# Nanobody substitutions against a RelE/ParE family toxin

Target, a type II toxin-antitoxin system RelE/ParE family toxin from Thomasclavelia ramosa: MDLNYKIEYTDSAINDLNHIVSYLSDYGNPMIITNFKNEIKRSLDNIKFFPKSHTIVFNQHGYDYYKLIIKNYIFIYHIDENNCKIIIFRIFHELEDYQNKLGY

Starting nanobody (VHH): QVQLVESGGGLVQPGGSLRLSCAASGFTFNIRSMSWVRQAPGEGFEWVSSINFLGFTRDGDSAKGRFTTSRDDAKNTLYLQMSNLQPEDTGVYYCATGYRFTSDGGFTSWGQGTQVTVSS

This is the structural model for those sequences.
């Protein structure tokens, strides 16, 4: 049976993404941003089909939070199964101490 | 060179609706953040909304609940659907872009604007 999870981003994740793209736009080749956009789409399409296949990095407020690596970035997400939504919570660069920034 | 051309403005009655379009050329539209900015007669510029390369939007206080910003990357076009327009919304509406997704006016390229007039 098809699972129709919808991808949503928190306001914080949208801000994280906007800062990343702003940095890449200032100093990057446009192809880098195009490739990033395509990889995001591919990876998020995959987790709609297999939402629990990635590493759980913490649990909070009754949700397991998963780590999805896309290019050099770590997407932290959880699943709202009642509403069939995958919520992108935060996005970090792979070299950031995301556990400390999240309070773990 | 970057070109941004707005259209769709006009005269409407209070409570009415308009859809503005911005045709873009001269840059890679589908990876750029785009914004709407307006200027009322005798006033400074007011940020209306922005949309990033994935289609996520941020709205200024004046736009929340009434205006919807969207983009069509295949047509290199930015849209602003305005509803429940009031006389205070009268002004010239500009399409703008820059290096950052921002509300603070760091825009490097602007269109010529399209006039929106809300009056009975």

The site was mostly helical, covering parts of the target from D11 to L44, with strand residues such as Y9 and I91 alongside. Binder CDR2 packed against a largely hydrophobic patch that included target I14, L17, V21 and I40. CDR1 lay against target P30, I33 and T34, CDR3 reached N18, S22 and D26, and framework D73 formed a salt bridge with target K37. Residues are numbered sequentially along each chain, without an antibody numbering scheme.

No binding measurements were used here, and every structure and outcome is a prediction. Each trial made substitutions in the baseline, the best binder up to that point, and was compared with it.

## 1. F56W

F56W in CDR2 was predicted to stabilize the complex. The phenylalanine had packed against target Y9 and I14, and tryptophan kept both while reaching L17, I88 and I91. Its larger ring probably covered more of the hydrophobic surface between helix and strands. Elsewhere, binder F101 gained packing with target H19 and S22, and binder L54 lost it with K37. The variant became the baseline.

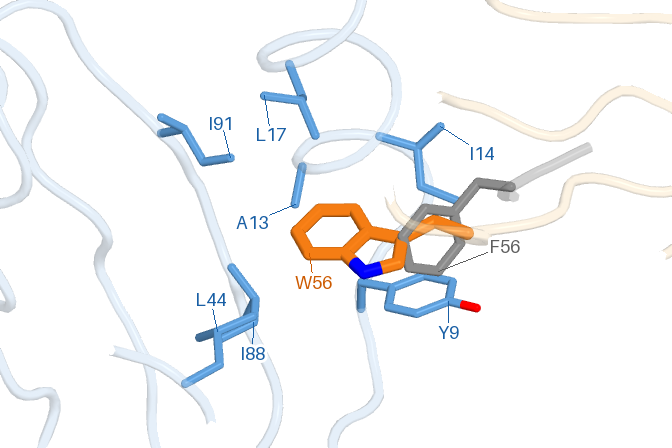
F56W near target Y9, I14, L17 and I91, with the old side chain gray, the new one orange and target residues blue. Here and below, any dashes link polar atoms that lie close in one sampled model; some don't hold up in repeat predictions, and the text doesn't count them.

## 2. F53N and L54P

With F53N and L54P in CDR2, the modelled interface deteriorated sharply, and no reliable binding position emerged. Binder F53 had contacted target L17, V21, I33, K37 and I40, while L54 lay against L17, I40 and K41. Asparagine is small and polar for such a patch, and proline restricts the backbone, so either could have been responsible. Both were discarded.

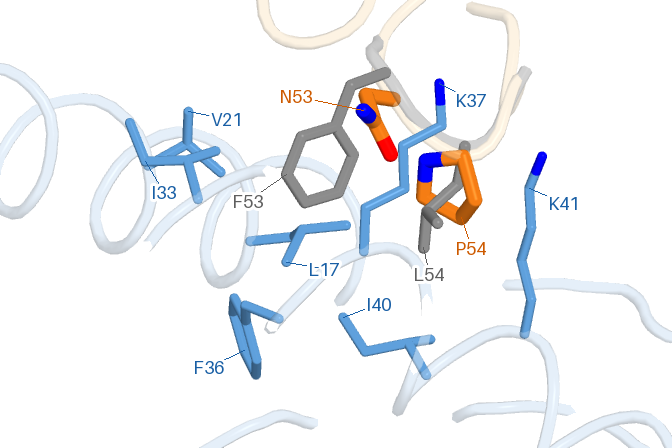
F53N and L54P overlaid on the baseline pose, near target L17, V21, K37 and I40.

## 3. L54S and R58P

The CDR2 pair L54S and R58P was predicted to destabilize the complex severely, leaving its arrangement uncertain. Serine offered little to replace the leucine's packing against target L17, I40 and K41. Proline could not reproduce the arginine's hydrogen bond to target N15 and may have distorted the backbone where it had packed against I14. The two effects could not be separated, and the baseline stood.

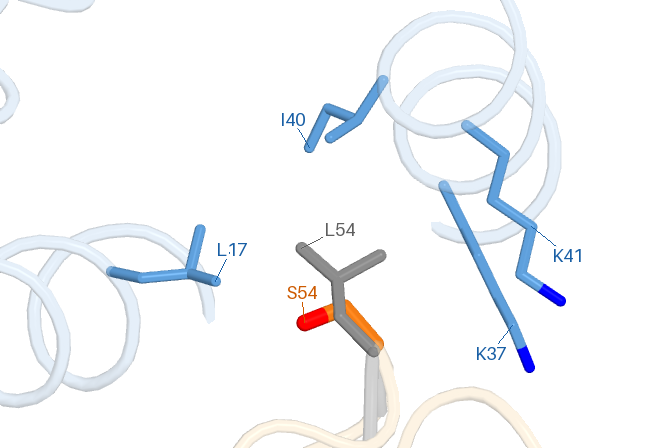
L54S overlaid on the baseline pose, near target L17, K37, I40 and K41.

## 4. T28S

T28S in CDR1 left the modelled interface essentially unchanged. Threonine and serine both only grazed target P30, so the missing methyl group apparently mattered little at this edge of the site. The baseline kept T28.

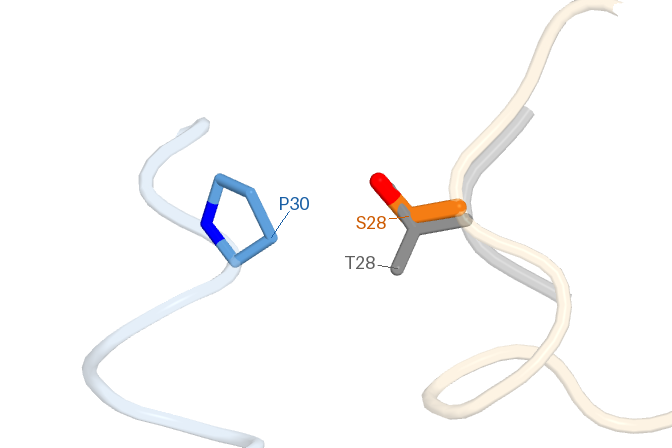
T28S beside target P30.

## 5. G55A and R58L

The modelled interface improved with G55A and R58L in CDR2. Glycine had brushed target Y9, whereas alanine made no consistent contact. At binder position 58, packing against target I14 and a hydrogen bond to N15 gave way to packing against D11. Binder I31, L54 and F101 also lost packing with target T34, L17 and N18, respectively. These contacts did not account for the gain, and neither substitution was tested alone. Both were carried forward.

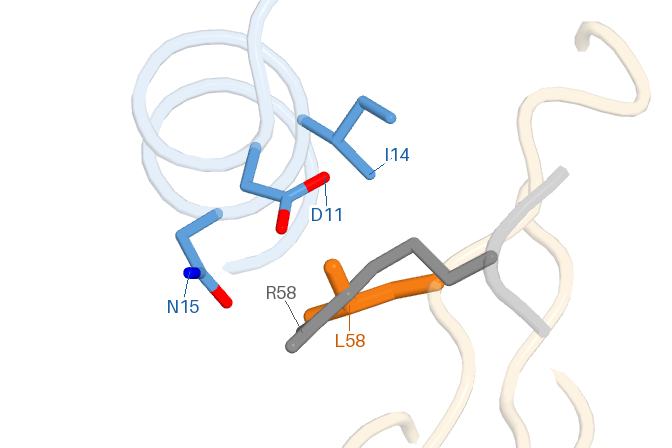
R58L near target D11, I14 and N15.

## 6. T28M and N52Y

Combining T28M in CDR1 with N52Y in CDR2 was predicted to destabilize the complex greatly, and the binder could not be placed with confidence. Binder T28 had no stable target contact in this baseline, but N52 hydrogen-bonded to target N18. A bulky tyrosine crowding that polar contact was a plausible cause, though methionine could not be excluded. Neither was kept.

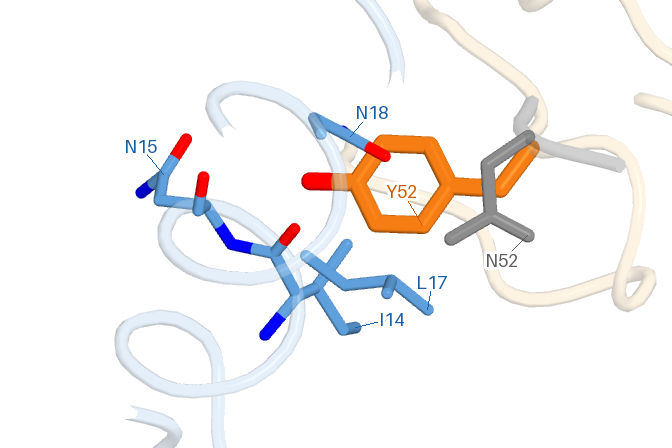
N52Y overlaid on the baseline pose, near target I14, L17 and N18.

## 7. S33W and Y99V

S33W in CDR1 and Y99V in CDR3 were together predicted to stabilize the complex. Binder position 33 exchanged a glancing contact with target N18 for one with S22. Tyrosine 99 had packed against target N18 and H19, while valine only skimmed S22 and D26.

Binder F101 regained packing with target N18 and formed a backbone hydrogen bond to S22. Binder L54 recovered target K37, and F53 lost I40. The pair may have helped CDR3 settle against the helix, although the individual contributions were unresolved. Both entered the baseline.

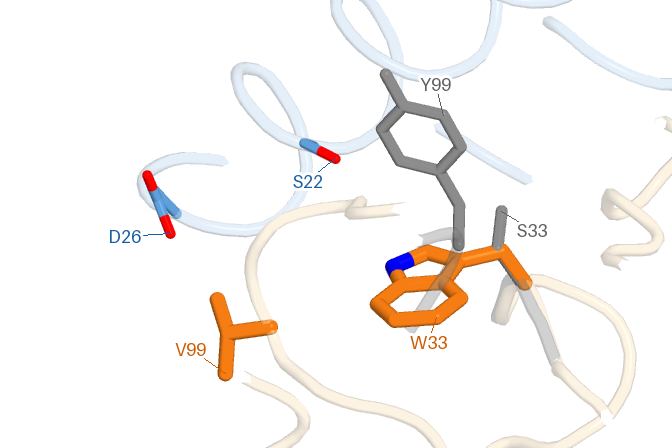
Y99V and S33W near target S22 and D26, with the previous binder overlaid on the new pose.

## 8. F53L

After F53L in CDR2, the modelled interface improved. Leucine retained the packing against target V21 and K37 and the backbone hydrogen bond to K37, but gave up the phenylalanine's contacts with L17 and I33. The lost contacts offered no explanation for the gain; a smaller hydrophobic side chain may simply have fitted with less strain. L53 was adopted.

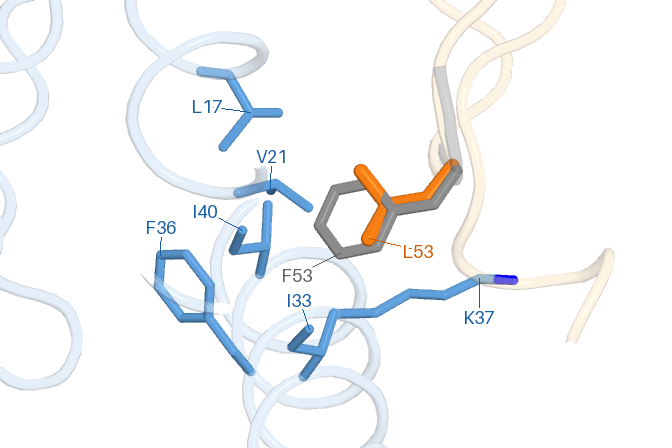
F53L among target L17, V21, I33 and K37.

## 9. R100W

R100W in CDR3 was predicted to destabilize the complex. Arginine had formed a salt bridge with target D26. Tryptophan packed against target S22, Y23 and D26 and hydrogen-bonded to D26, but this wider contact apparently did not make up for the lost charge pairing. R100 stayed.

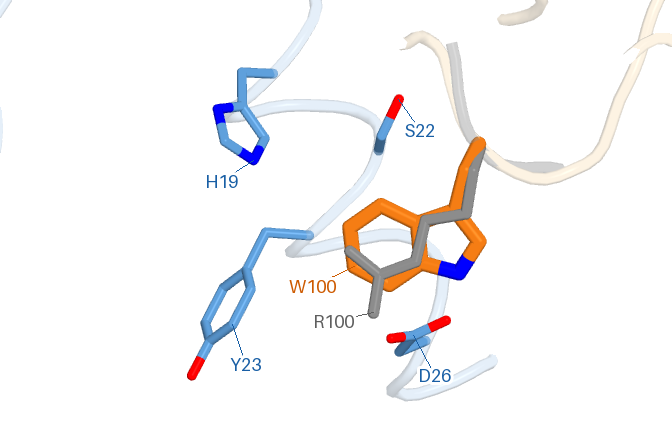
R100W near target S22, Y23 and D26.

## 10. L53W and L54D

L53W with L54D caused the modelled interface to deteriorate drastically, with no dependable pose. Binder L53 had rested against target V21 and K37, and L54 against L17, K37, I40 and K41. Tryptophan may have been too large, while aspartate would have brought a charge close to hydrophobic L17 and I40. The nearby target lysines evidently did not rescue the pair, which was dropped.

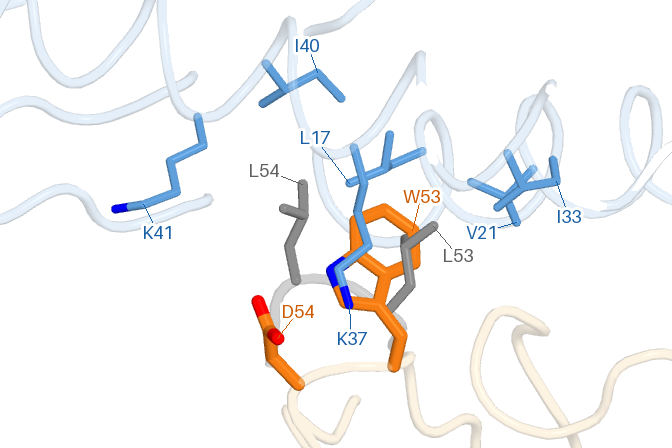
L53W and L54D near target L17, V21, K37, I40 and K41.

## 11. R100W and G106T

Together in CDR3, R100W and G106T were predicted to destabilize the complex strongly. The salt bridge to target D26 was replaced by packing against S22 and D26. Neither residue at binder position 106 made steady contact with the target. Since the loss exceeded that of R100W alone, threonine may have added an indirect cost by constraining the loop. The baseline was retained.

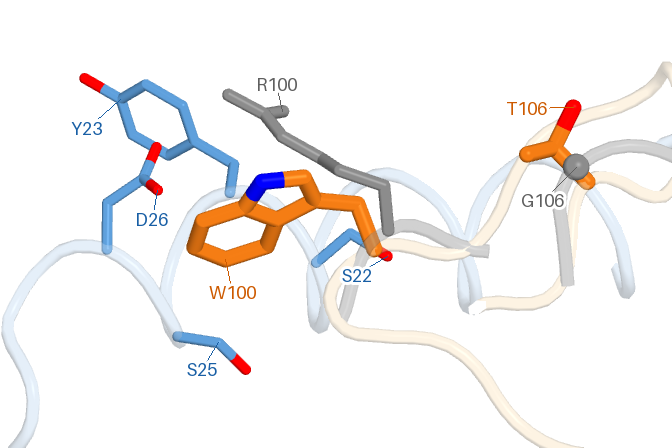
R100W and G106T, shown with target S22, Y23 and D26.

## 12. V99G and R100W

The modelled interface deteriorated greatly when V99G accompanied R100W. Glycine lost the valine's light contacts with target S22 and D26, and tryptophan lay against V21 and S22, with no salt bridge to D26. This too was worse than R100W alone, perhaps because glycine loosened CDR3. Neither substitution was carried forward.

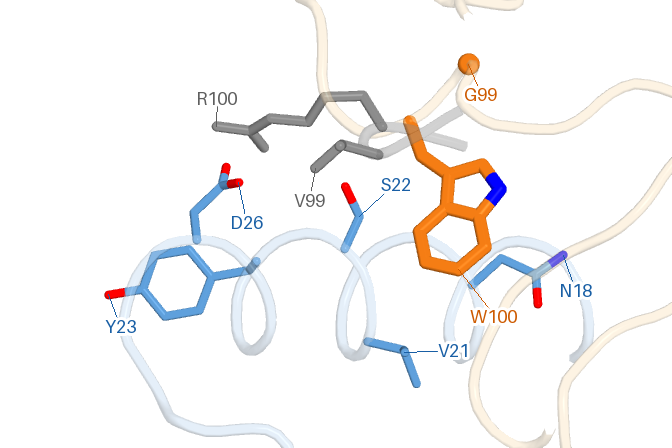
R100W and V99G near target V21, S22 and D26.

## 13. L58H

L58H in CDR2 was predicted to destabilize the complex. In this baseline, leucine packed against both target D11 and I14, and histidine kept only D11. Binder W56 also lost a hydrogen bond it had by then formed with target Y9, while binder T28 gained packing with P30. The polar ring seemed a poorer partner for I14 and may have disturbed the nearby tryptophan. L58 remained.

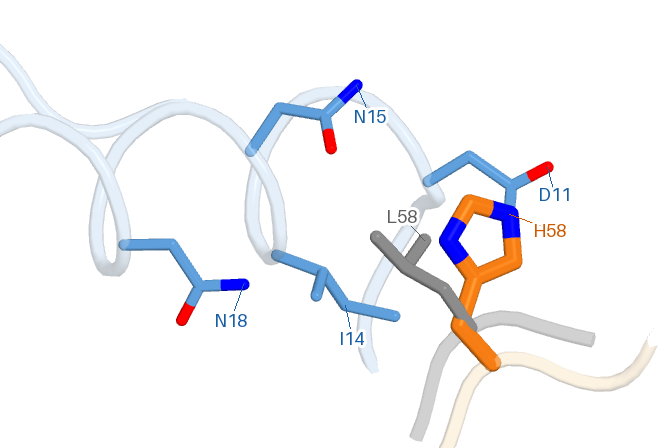
L58H near target D11, I14 and N15.

## 14. L58Q and R100W

With L58Q and R100W, the modelled interface deteriorated severely. Glutamine kept target I14, lost D11 and hydrogen-bonded to N15, much like the original arginine at position 58. Tryptophan packed only against target S22, again without the D26 salt bridge. The loss was larger than for R100W alone, suggesting that glutamine added a cost despite its hydrogen bond. The pair was set aside.

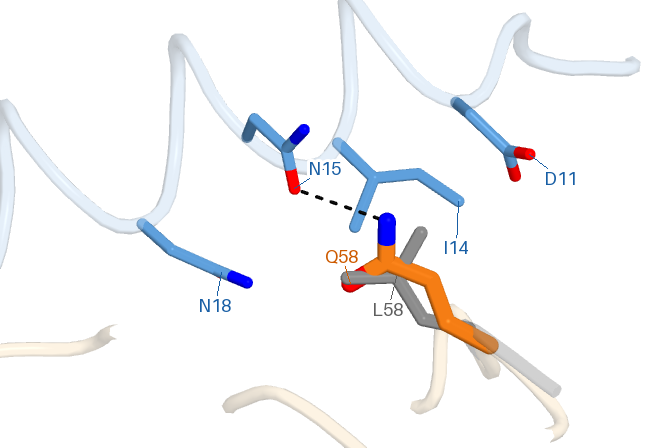
L58Q near target D11, I14 and N15.

## 15. N30I

N30I in CDR1 was predicted to destabilize the complex. Both residues hydrogen-bonded to target K37 through the backbone, so the contacts left the result unexplained. A branched hydrophobic side chain may have suited the loop or its exposure to water less well. N30 was kept.

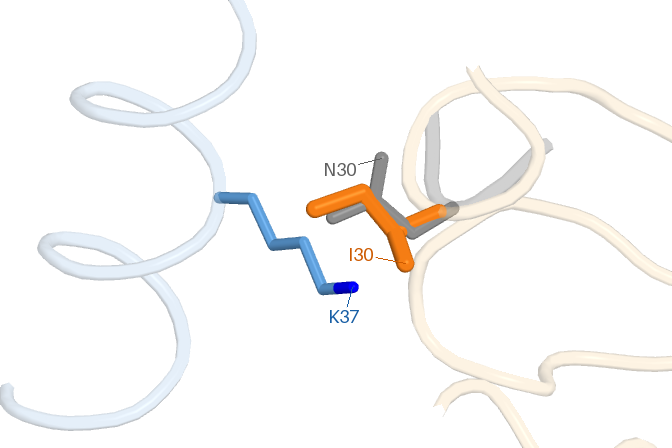
N30I beside target K37.

## 16. N52H

N52H alone made the modelled interface deteriorate sharply, and no trustworthy pose remained. Asparagine had hydrogen-bonded to target N18. Histidine can also form hydrogen bonds, but its ring differs in bulk and geometry. Along with the earlier N52Y variant, this suggested a tight space suited to a small amide. The baseline did not change.

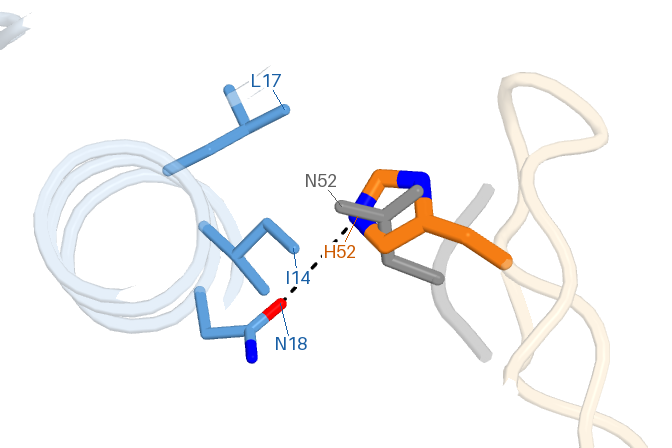
N52H overlaid on the baseline pose, near target I14, L17 and N18.

## 17. V99R

V99R in CDR3 was predicted to leave the stability of the complex about the same. Like valine, arginine made only marginal contact with target S22 and D26. It formed no salt bridge, so a positive charge near D26 was apparently not enough by itself. V99 stayed in the baseline.

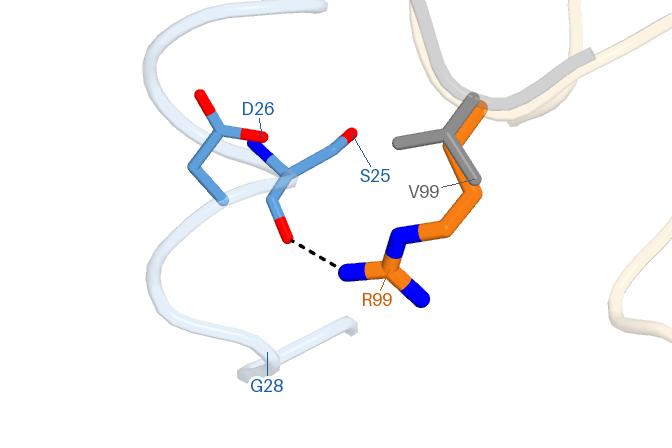
V99R near target S25, D26 and G28.

## 18. N30E and L53Y

N30E and L53Y were jointly predicted to destabilize the complex severely, and the binder's placement became uncertain. Both original residues had made backbone hydrogen bonds to target K37, and L53 had also packed against V21 and K37. Tyrosine may have crowded that patch or buried its hydroxyl, while glutamate may have altered CDR1. Neither was isolated, and neither was kept.

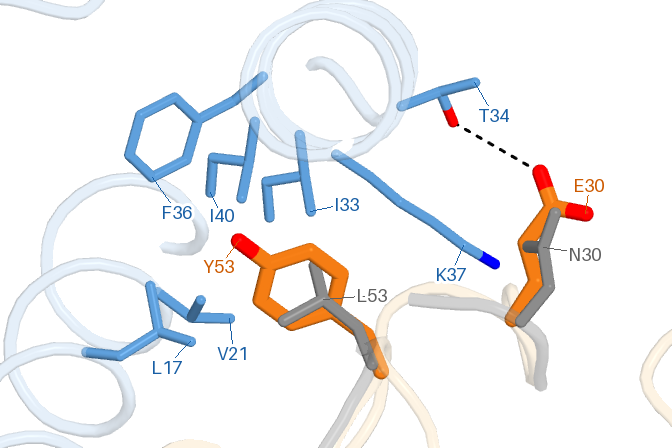
L53Y and N30E near target V21, I33 and K37.

## 19. L53K and L54M

The modelled interface deteriorated drastically with L53K and L54M, again without a credible pose. The two leucines had together covered target L17, V21, K37, I40 and K41. Lysine would have placed a positive charge beside target K37 and hydrophobic V21. Methionine was the more conservative change, but its share of the loss was unknown. Both were discarded.

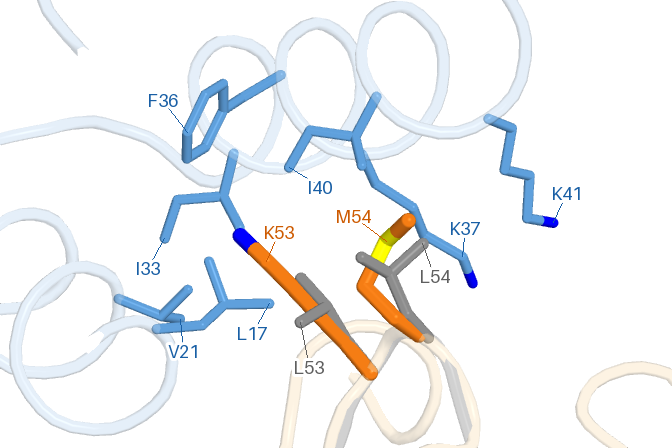
L53K and L54M overlaid on the baseline pose, near target L17, V21, K37 and I40.

## The best design and what the predictions favored

The best design came from trial 8 and carried S33W, F53L, G55A, F56W, R58L and Y99V. Its modelled interface was greatly improved over the starting one and was predicted with confidence.

Final sequence: QVQLVESGGGLVQPGGSLRLSCAASGFTFNIRWMSWVRQAPGEGFEWVSSINLLAWTLDGDSAKGRFTTSRDDAKNTLYLQMSNLQPEDTGVYYCATGVRFTSDGGFTSWGQGTQVTVSS

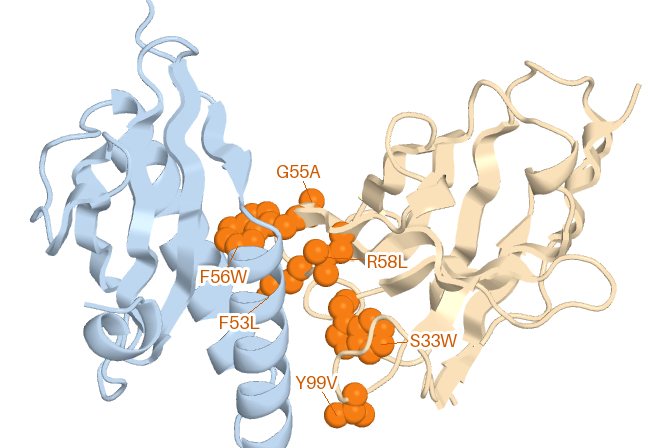
The final complex, with the target pale blue, the binder pale orange and side chains that differ from the start as orange spheres.

The predictions favored a hydrophobic CDR2 with side chains sized to the site. Tryptophan at binder position 56 covered target Y9, I14, L17 and I91, and leucine suited position 53, against V21 and K37, better than phenylalanine. Binder L54 packed against target L17, K37, I40 and K41; every variant replacing it fared far worse, though always with a second substitution. At binder position 58, beside target D11 and I14, leucine was preferred to histidine and probably to glutamine.

Around this core, the models favored a small amide at binder position 52 for target N18, arginine at 100 for D26, and asparagine over isoleucine at 30. Target K37 was held by binder D73 and the backbone at positions 30 and 53, while binder I31 packed against target P30 and I33, and F101 met N18 and S22. Serine at binder position 28 and arginine at 99 were tolerated without benefit.

The predictions argued against rings at binder position 52 and against trading the R100 salt bridge for aromatic packing. Less certainly, since these came only in pairs, they disfavored proline in CDR2 and polar, charged or oversized side chains at positions 53 and 54.